Designing a nanobody against the flagellar chaperone FliS

How does a binder grip a helical surface where greasy side chains lie among charged and polar ones? It has to cover the former while giving the latter partners that make up for displaced water. The target here is the flagellar secretion chaperone FliS from Entomospira, and the binder is a nanobody. All structures and effects described come from computation, not from experiment.

Target sequence: MIQNGGYSAYKNTKVMTASQAKLIVMLYAEVIRQINIALELMKKEDIVTQYAAINNALNKALDIVGELTASLDFEKGGDIARNLFSVYSYFTREINEANLTKKPQQLPEVLSLLMSLSEAWKAIDANKPDPSRSLNIAG

Starting nanobody: QVQLQESGGGLVQPGGSLRLSCAASGFTSSIIAMRWYRQAPGEEREFVAFILEDSGIPNYADSVKGRFTISRDNGKNTLYLQMNSLKPEDTAVYFCVARLDSGSNSWGQGTQVTVSS

Residues are numbered sequentially along each chain, not by an antibody scheme. CDR1, CDR2 and CDR3 are the nanobody's binding loops.

1. I'd welcome your opinion: does phenylalanine in place of the binder's Pro58, a CDR2 residue that grazes target Leu113, push predicted affinity up or down? Down, and steeply. The mutant has no reliable modelled pose, so contacts cannot explain the loss. Proline may hold the backbone in a useful shape, or the aromatic ring may not fit.

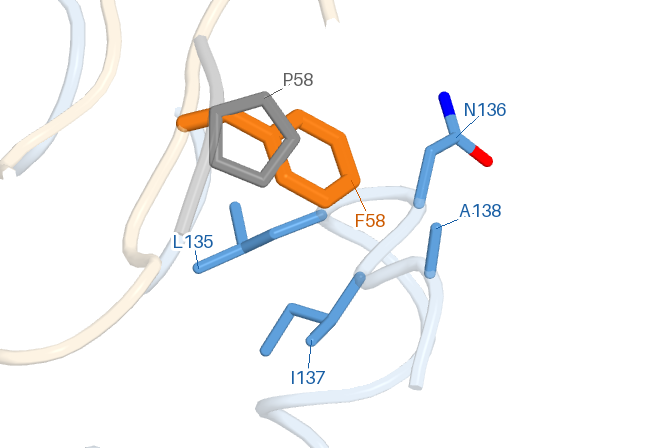
Phenylalanine in place of Pro58, overlaid on the earlier pose near target Leu135 and Asn136, with the old side chain gray, the new one orange and target residues blue. The close-ups each come from a single predicted structure, whose polar contacts are dashed; the discussion ignores those that don't recur across predictions.

2. The binder's Pro58 brushes target Leu113, and Ser102 in CDR3 brushes target Glu97. True or false: histidine in place of Pro58, with tyrosine in place of Ser102, strengthens predicted binding? False; it gets far weaker, and no convincing complex emerges. Losing proline again is a plausible cause, but the tyrosine could also be responsible.

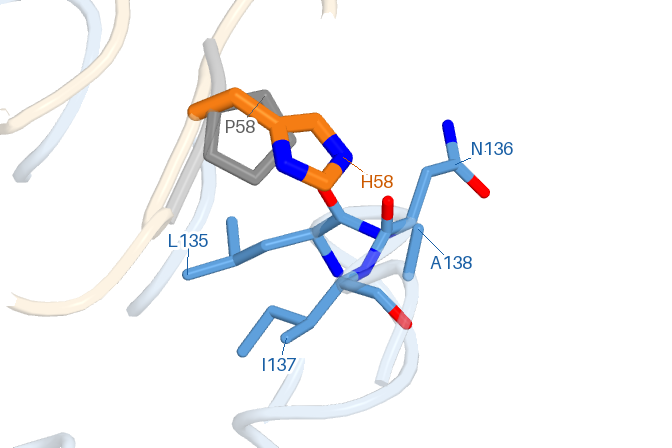
Histidine in place of Pro58, overlaid on the earlier pose near target Leu135, Asn136 and Ile137.

3. Where does a mutant with leucine in place of Phe50, a CDR2 residue resting against target Tyr90, land relative to the best design so far? Above it in the predictions, and the edit is kept. Leu50 makes only light contact with target Tyr90 and Glu109, so added contact does not explain the gain. Perhaps a smaller, more flexible hydrophobic group lets its neighbours settle better.

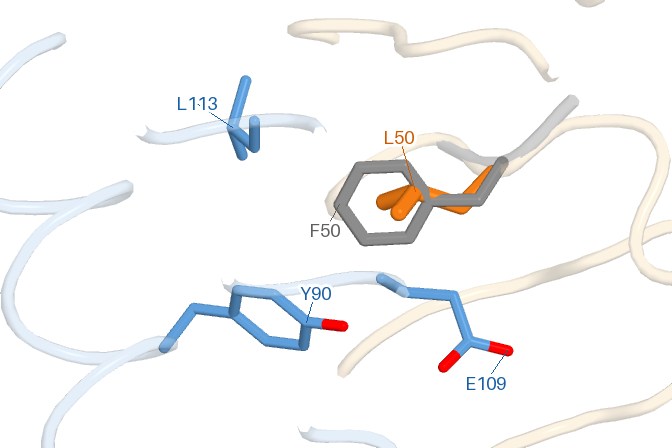
Leucine in place of Phe50, with target Tyr90, Glu109 and Leu113.

4. The binder's Asn59, in CDR2, hydrogen-bonds to target Ser112 and Ser116 and lies against Leu113. Does aspartate in place of Asn59 reduce predicted binding? No, binding holds about level, and asparagine stays. Aspartate preserves those contacts and adds a hydrogen bond to the Leu113 backbone, while binder Arg35 gains a salt bridge to target Glu109. The cost of partly burying a charge may offset these additions.

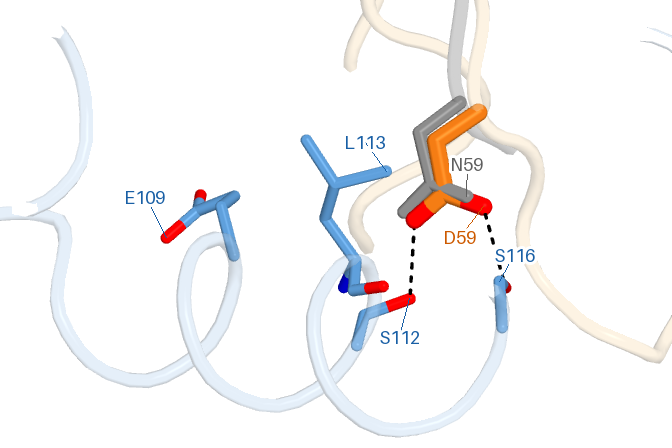
Aspartate in place of Asn59, with target Ser112, Leu113 and Ser116.

5. Which way would you expect phenylalanine in place of Gly103, a CDR3 residue just within reach of target Glu97, to push affinity? Neither direction, the model suggests, so the edit is set aside. The ring lies against target Arg93, Glu94 and Glu97, and binder Arg35 gains a salt bridge to Glu109. However, binder Ile32 loses its packing against Arg93, so one contact may simply be traded for another.

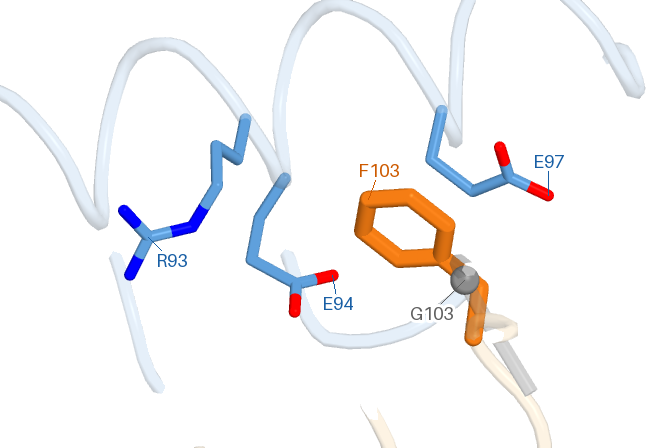
Phenylalanine in place of Gly103, with target Arg93, Glu94 and Glu97.

6. The binder's Arg99, in CDR3, forms a salt bridge with target Glu94 and leans on Gln106, while Pro58 skims Leu113. True or false: tryptophan in place of Pro58, with histidine in place of Arg99, improves predicted binding? False; it falls sharply, leaving no trustworthy pose. Either edit could do this, since tryptophan is far bulkier than proline and histidine lacks arginine's reach and dependable charge.

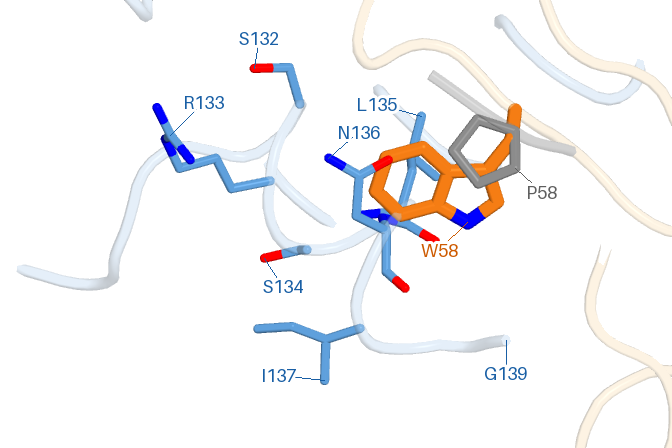
Tryptophan in place of Pro58, overlaid on the earlier pose near target Ser134, Leu135 and Asn136.

7. Where does alanine in place of the binder's Leu50, which lightly touches target Tyr90 and Glu109, land against the best design so far? Far below it in the predictions, with no dependable binding pose. Since leucine outperforms both phenylalanine and alanine, this position seems to need intermediate bulk. A lone methyl group may leave a cavity or fail to support the loop.

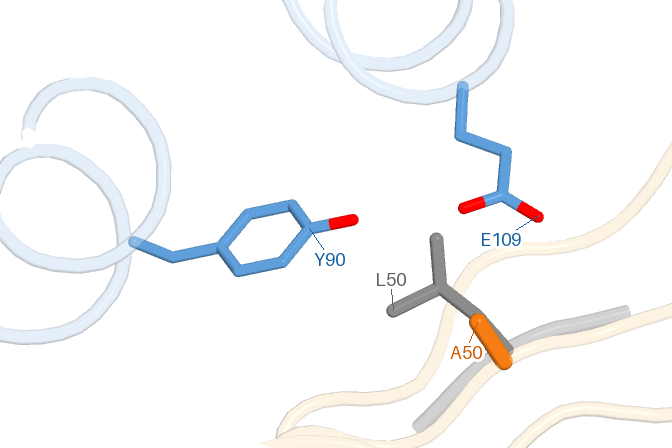
Alanine in place of Leu50, with target Tyr90 and Glu109.

8. Does serine in place of Ile57, a CDR2 residue nestled against target Asn83 and Val87, reduce predicted binding? Yes, greatly, and the model cannot place the mutant with confidence. A small polar side chain is probably poor cover for the hydrophobic Val87.

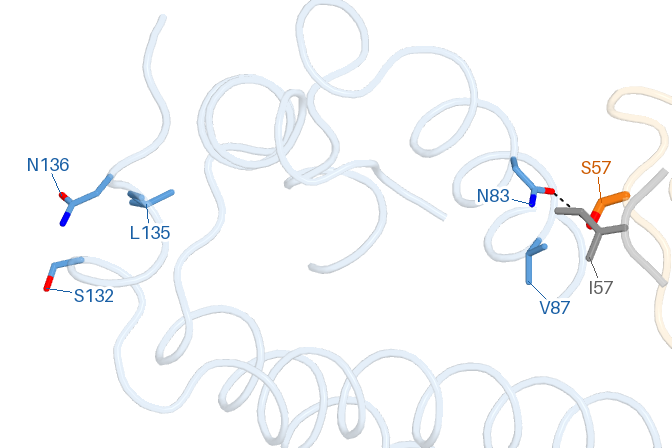
Serine in place of Ile57, with target Asn83, Val87 and Leu135.

9. The binder's Asn59 hydrogen-bonds to target Ser112 and Ser116 and contacts Leu113, while Asp101 in CDR3 now has no steady partner. In your view, does valine in place of Asn59, with glutamate in place of Asp101, move predicted affinity up or down? Far down, with no credible pose. Valine's side chain cannot hydrogen-bond to the serines, which makes it the likelier cause, though the edits are not separated.

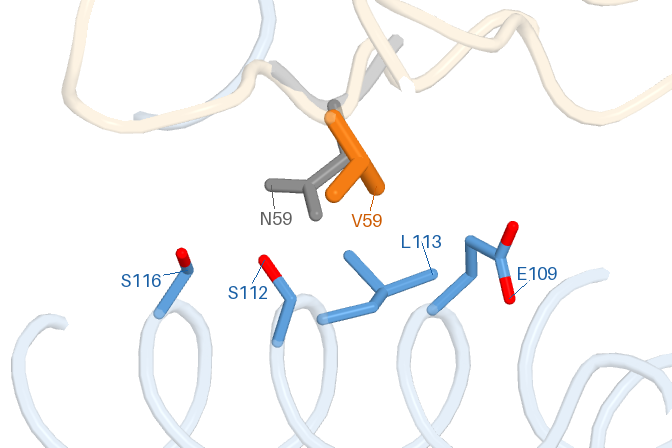
Valine in place of Asn59, overlaid on the earlier pose near target Ser112, Leu113 and Ser116.

10. In CDR2, Ser55 hydrogen-bonds to target Ser86, and Asn59 to target Ser112 and Ser116. True or false: arginine in place of Ser55, with valine in place of Asn59, strengthens predicted binding? False; it is much weaker, and the pose is unresolved. Both mutants carrying Val59 fare badly while aspartate is tolerated, suggesting a need for polarity there, although the long arginine could be disruptive too.

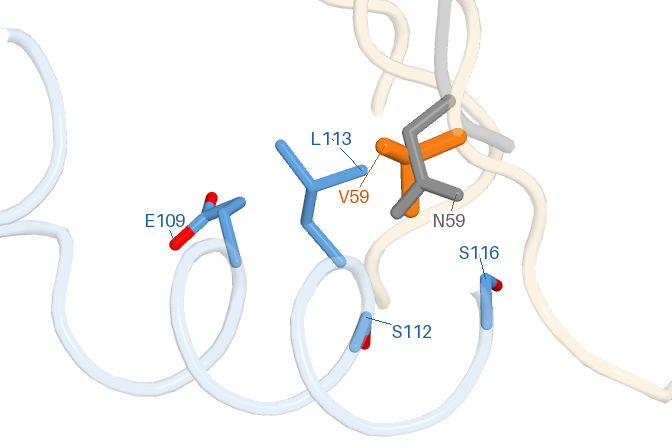
Valine in place of Asn59, with target Glu109, Ser112, Leu113 and Ser116.

11. Where does valine in place of the binder's Ile57, which sits against target Asn83 and Val87, land relative to the best design so far? Above it, by prediction, and the edit carries forward. Val57 keeps both contacts and also meets target Leu135, while binder Leu50 settles against Tyr90. Unlike serine, valine remains branched and hydrophobic, and being one carbon smaller than isoleucine may allow a closer fit.

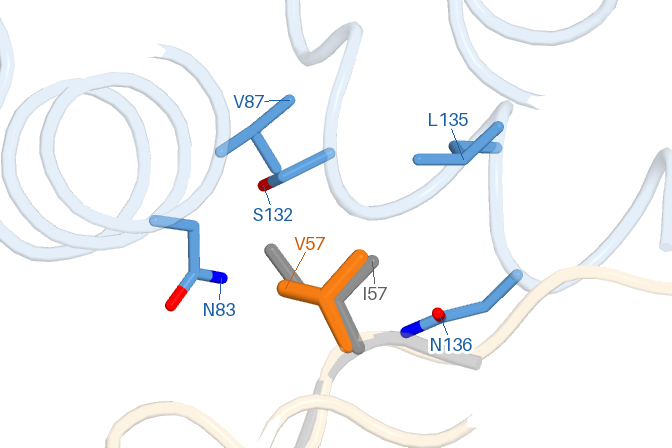
Valine in place of Ile57, with target Asn83, Val87 and Leu135.

12. In CDR2, Leu52 covers target Val87 and Tyr90, and Ser55 hydrogen-bonds to target Ser86. Does arginine in place of Leu52, with threonine in place of Ser55, reduce predicted binding? Yes, severely, and no reliable complex is found. Putting a charge on a hydrophobic patch is the more obvious suspect, but threonine's extra methyl group might also crowd the loop.

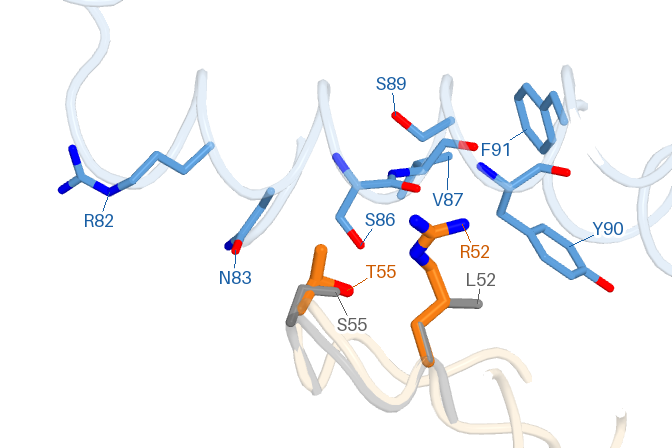
Arginine in place of Leu52 and threonine in place of Ser55, overlaid on the earlier pose near target Ser86, Val87 and Tyr90.

13. What is your guess for glutamate in place of Asp54, a CDR2 residue hydrogen-bonded to target Ser86: does predicted affinity go up or down? Down, so aspartate stays. Glu54 only grazes Ser86, and the hydrogen bond is gone. The charge is unchanged, so the extra methylene probably carries the carboxylate out of position.

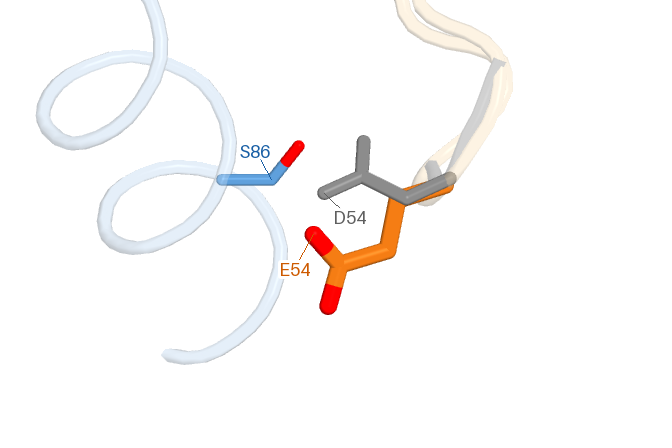
Glutamate in place of Asp54, with target Ser86.

14. The binder's Ile32, in CDR1, rests on target Arg93, and Gly103 has slight contact with target Glu97 and Gln105. True or false: threonine in place of Ile32, with phenylalanine in place of Gly103, strengthens predicted binding? True, it improves, and both edits are kept. Phe103 spreads over Arg93, Glu94 and Glu97, while Thr32 only brushes Arg93. Binder Arg99 gains a hydrogen bond to Gln105, Arg35 swaps its hydrogen bond to Gln106 for packing, and Pro58 loses its packing against target Asn136. The smaller threonine may leave room for the ring, which made little difference earlier. Val57 has also arrived since then, however, so no single edit can take the credit.

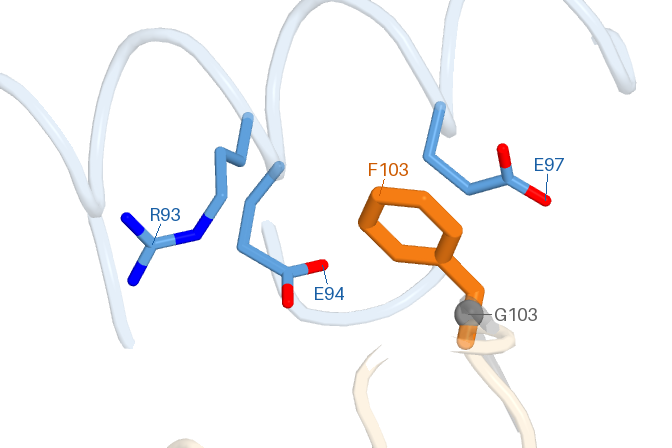
Phenylalanine in place of Gly103, with target Arg93, Glu94 and Glu97.

15. The binder's Arg99 forms a salt bridge with target Glu94, hydrogen-bonds to Gln105 and lies along Gln106. Where does asparagine in place of Arg99 land against the best design so far? Far below it in the predictions, without a believable pose. Short, neutral asparagine cannot form the salt bridge and probably cannot span these partners.

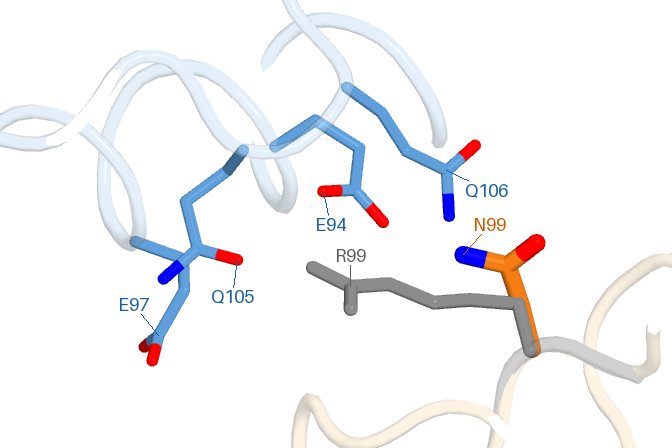
Asparagine in place of Arg99, overlaid on the earlier pose near target Glu94, Gln105 and Gln106.

The best design overall is mutant 14, carrying Thr32, Leu50, Val57 and Phe103. It is predicted to bind far better than the starting nanobody, with a confidently modelled interface.

Final sequence: QVQLQESGGGLVQPGGSLRLSCAASGFTSSITAMRWYRQAPGEEREFVALILEDSGVPNYADSVKGRFTISRDNGKNTLYLQMNSLKPEDTAVYFCVARLDSFSNSWGQGTQVTVSS

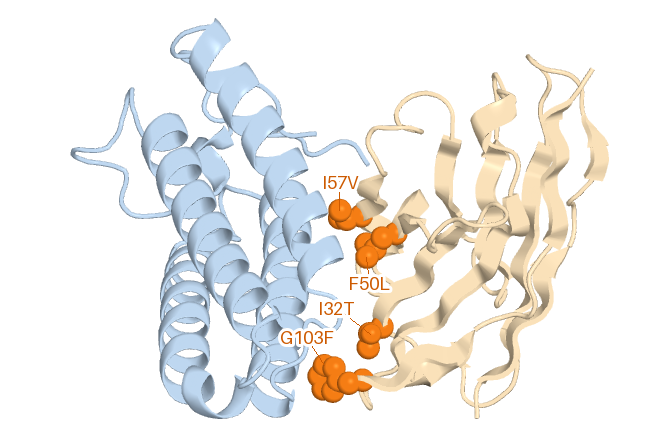
The whole final complex, with the target pale blue, the binder pale orange and side chains that differ from the start as orange spheres.

What does this target want from a binder? Around target Val87 and Tyr90, the predictions favor medium-sized aliphatic side chains: Leu52 and Val57 in direct contact, with Leu50 alongside. They also favor short polar partners for the target's serines, with Asp54 and Ser55 meeting Ser86, and asparagine or aspartate at binder position 59 meeting Ser112 and Ser116.

For the target's charged region, they favor the long, positive Arg99 against Glu94, and Phe103 across Arg93, Glu94 and Glu97 when accompanied by Thr32. In the final model, binder Arg35, Tyr37 and Phe47 also engage target Glu109, and Lys65 hydrogen-bonds to Ser116, though none of these is tested by an edit.

The predictions disfavor alanine at binder position 50, serine at 57, a longer acid at 54, a short neutral residue at 99 and an aromatic ring in place of Pro58. Arginine at 52 or 55 and valine at 59 also look risky, though that evidence comes only from paired edits.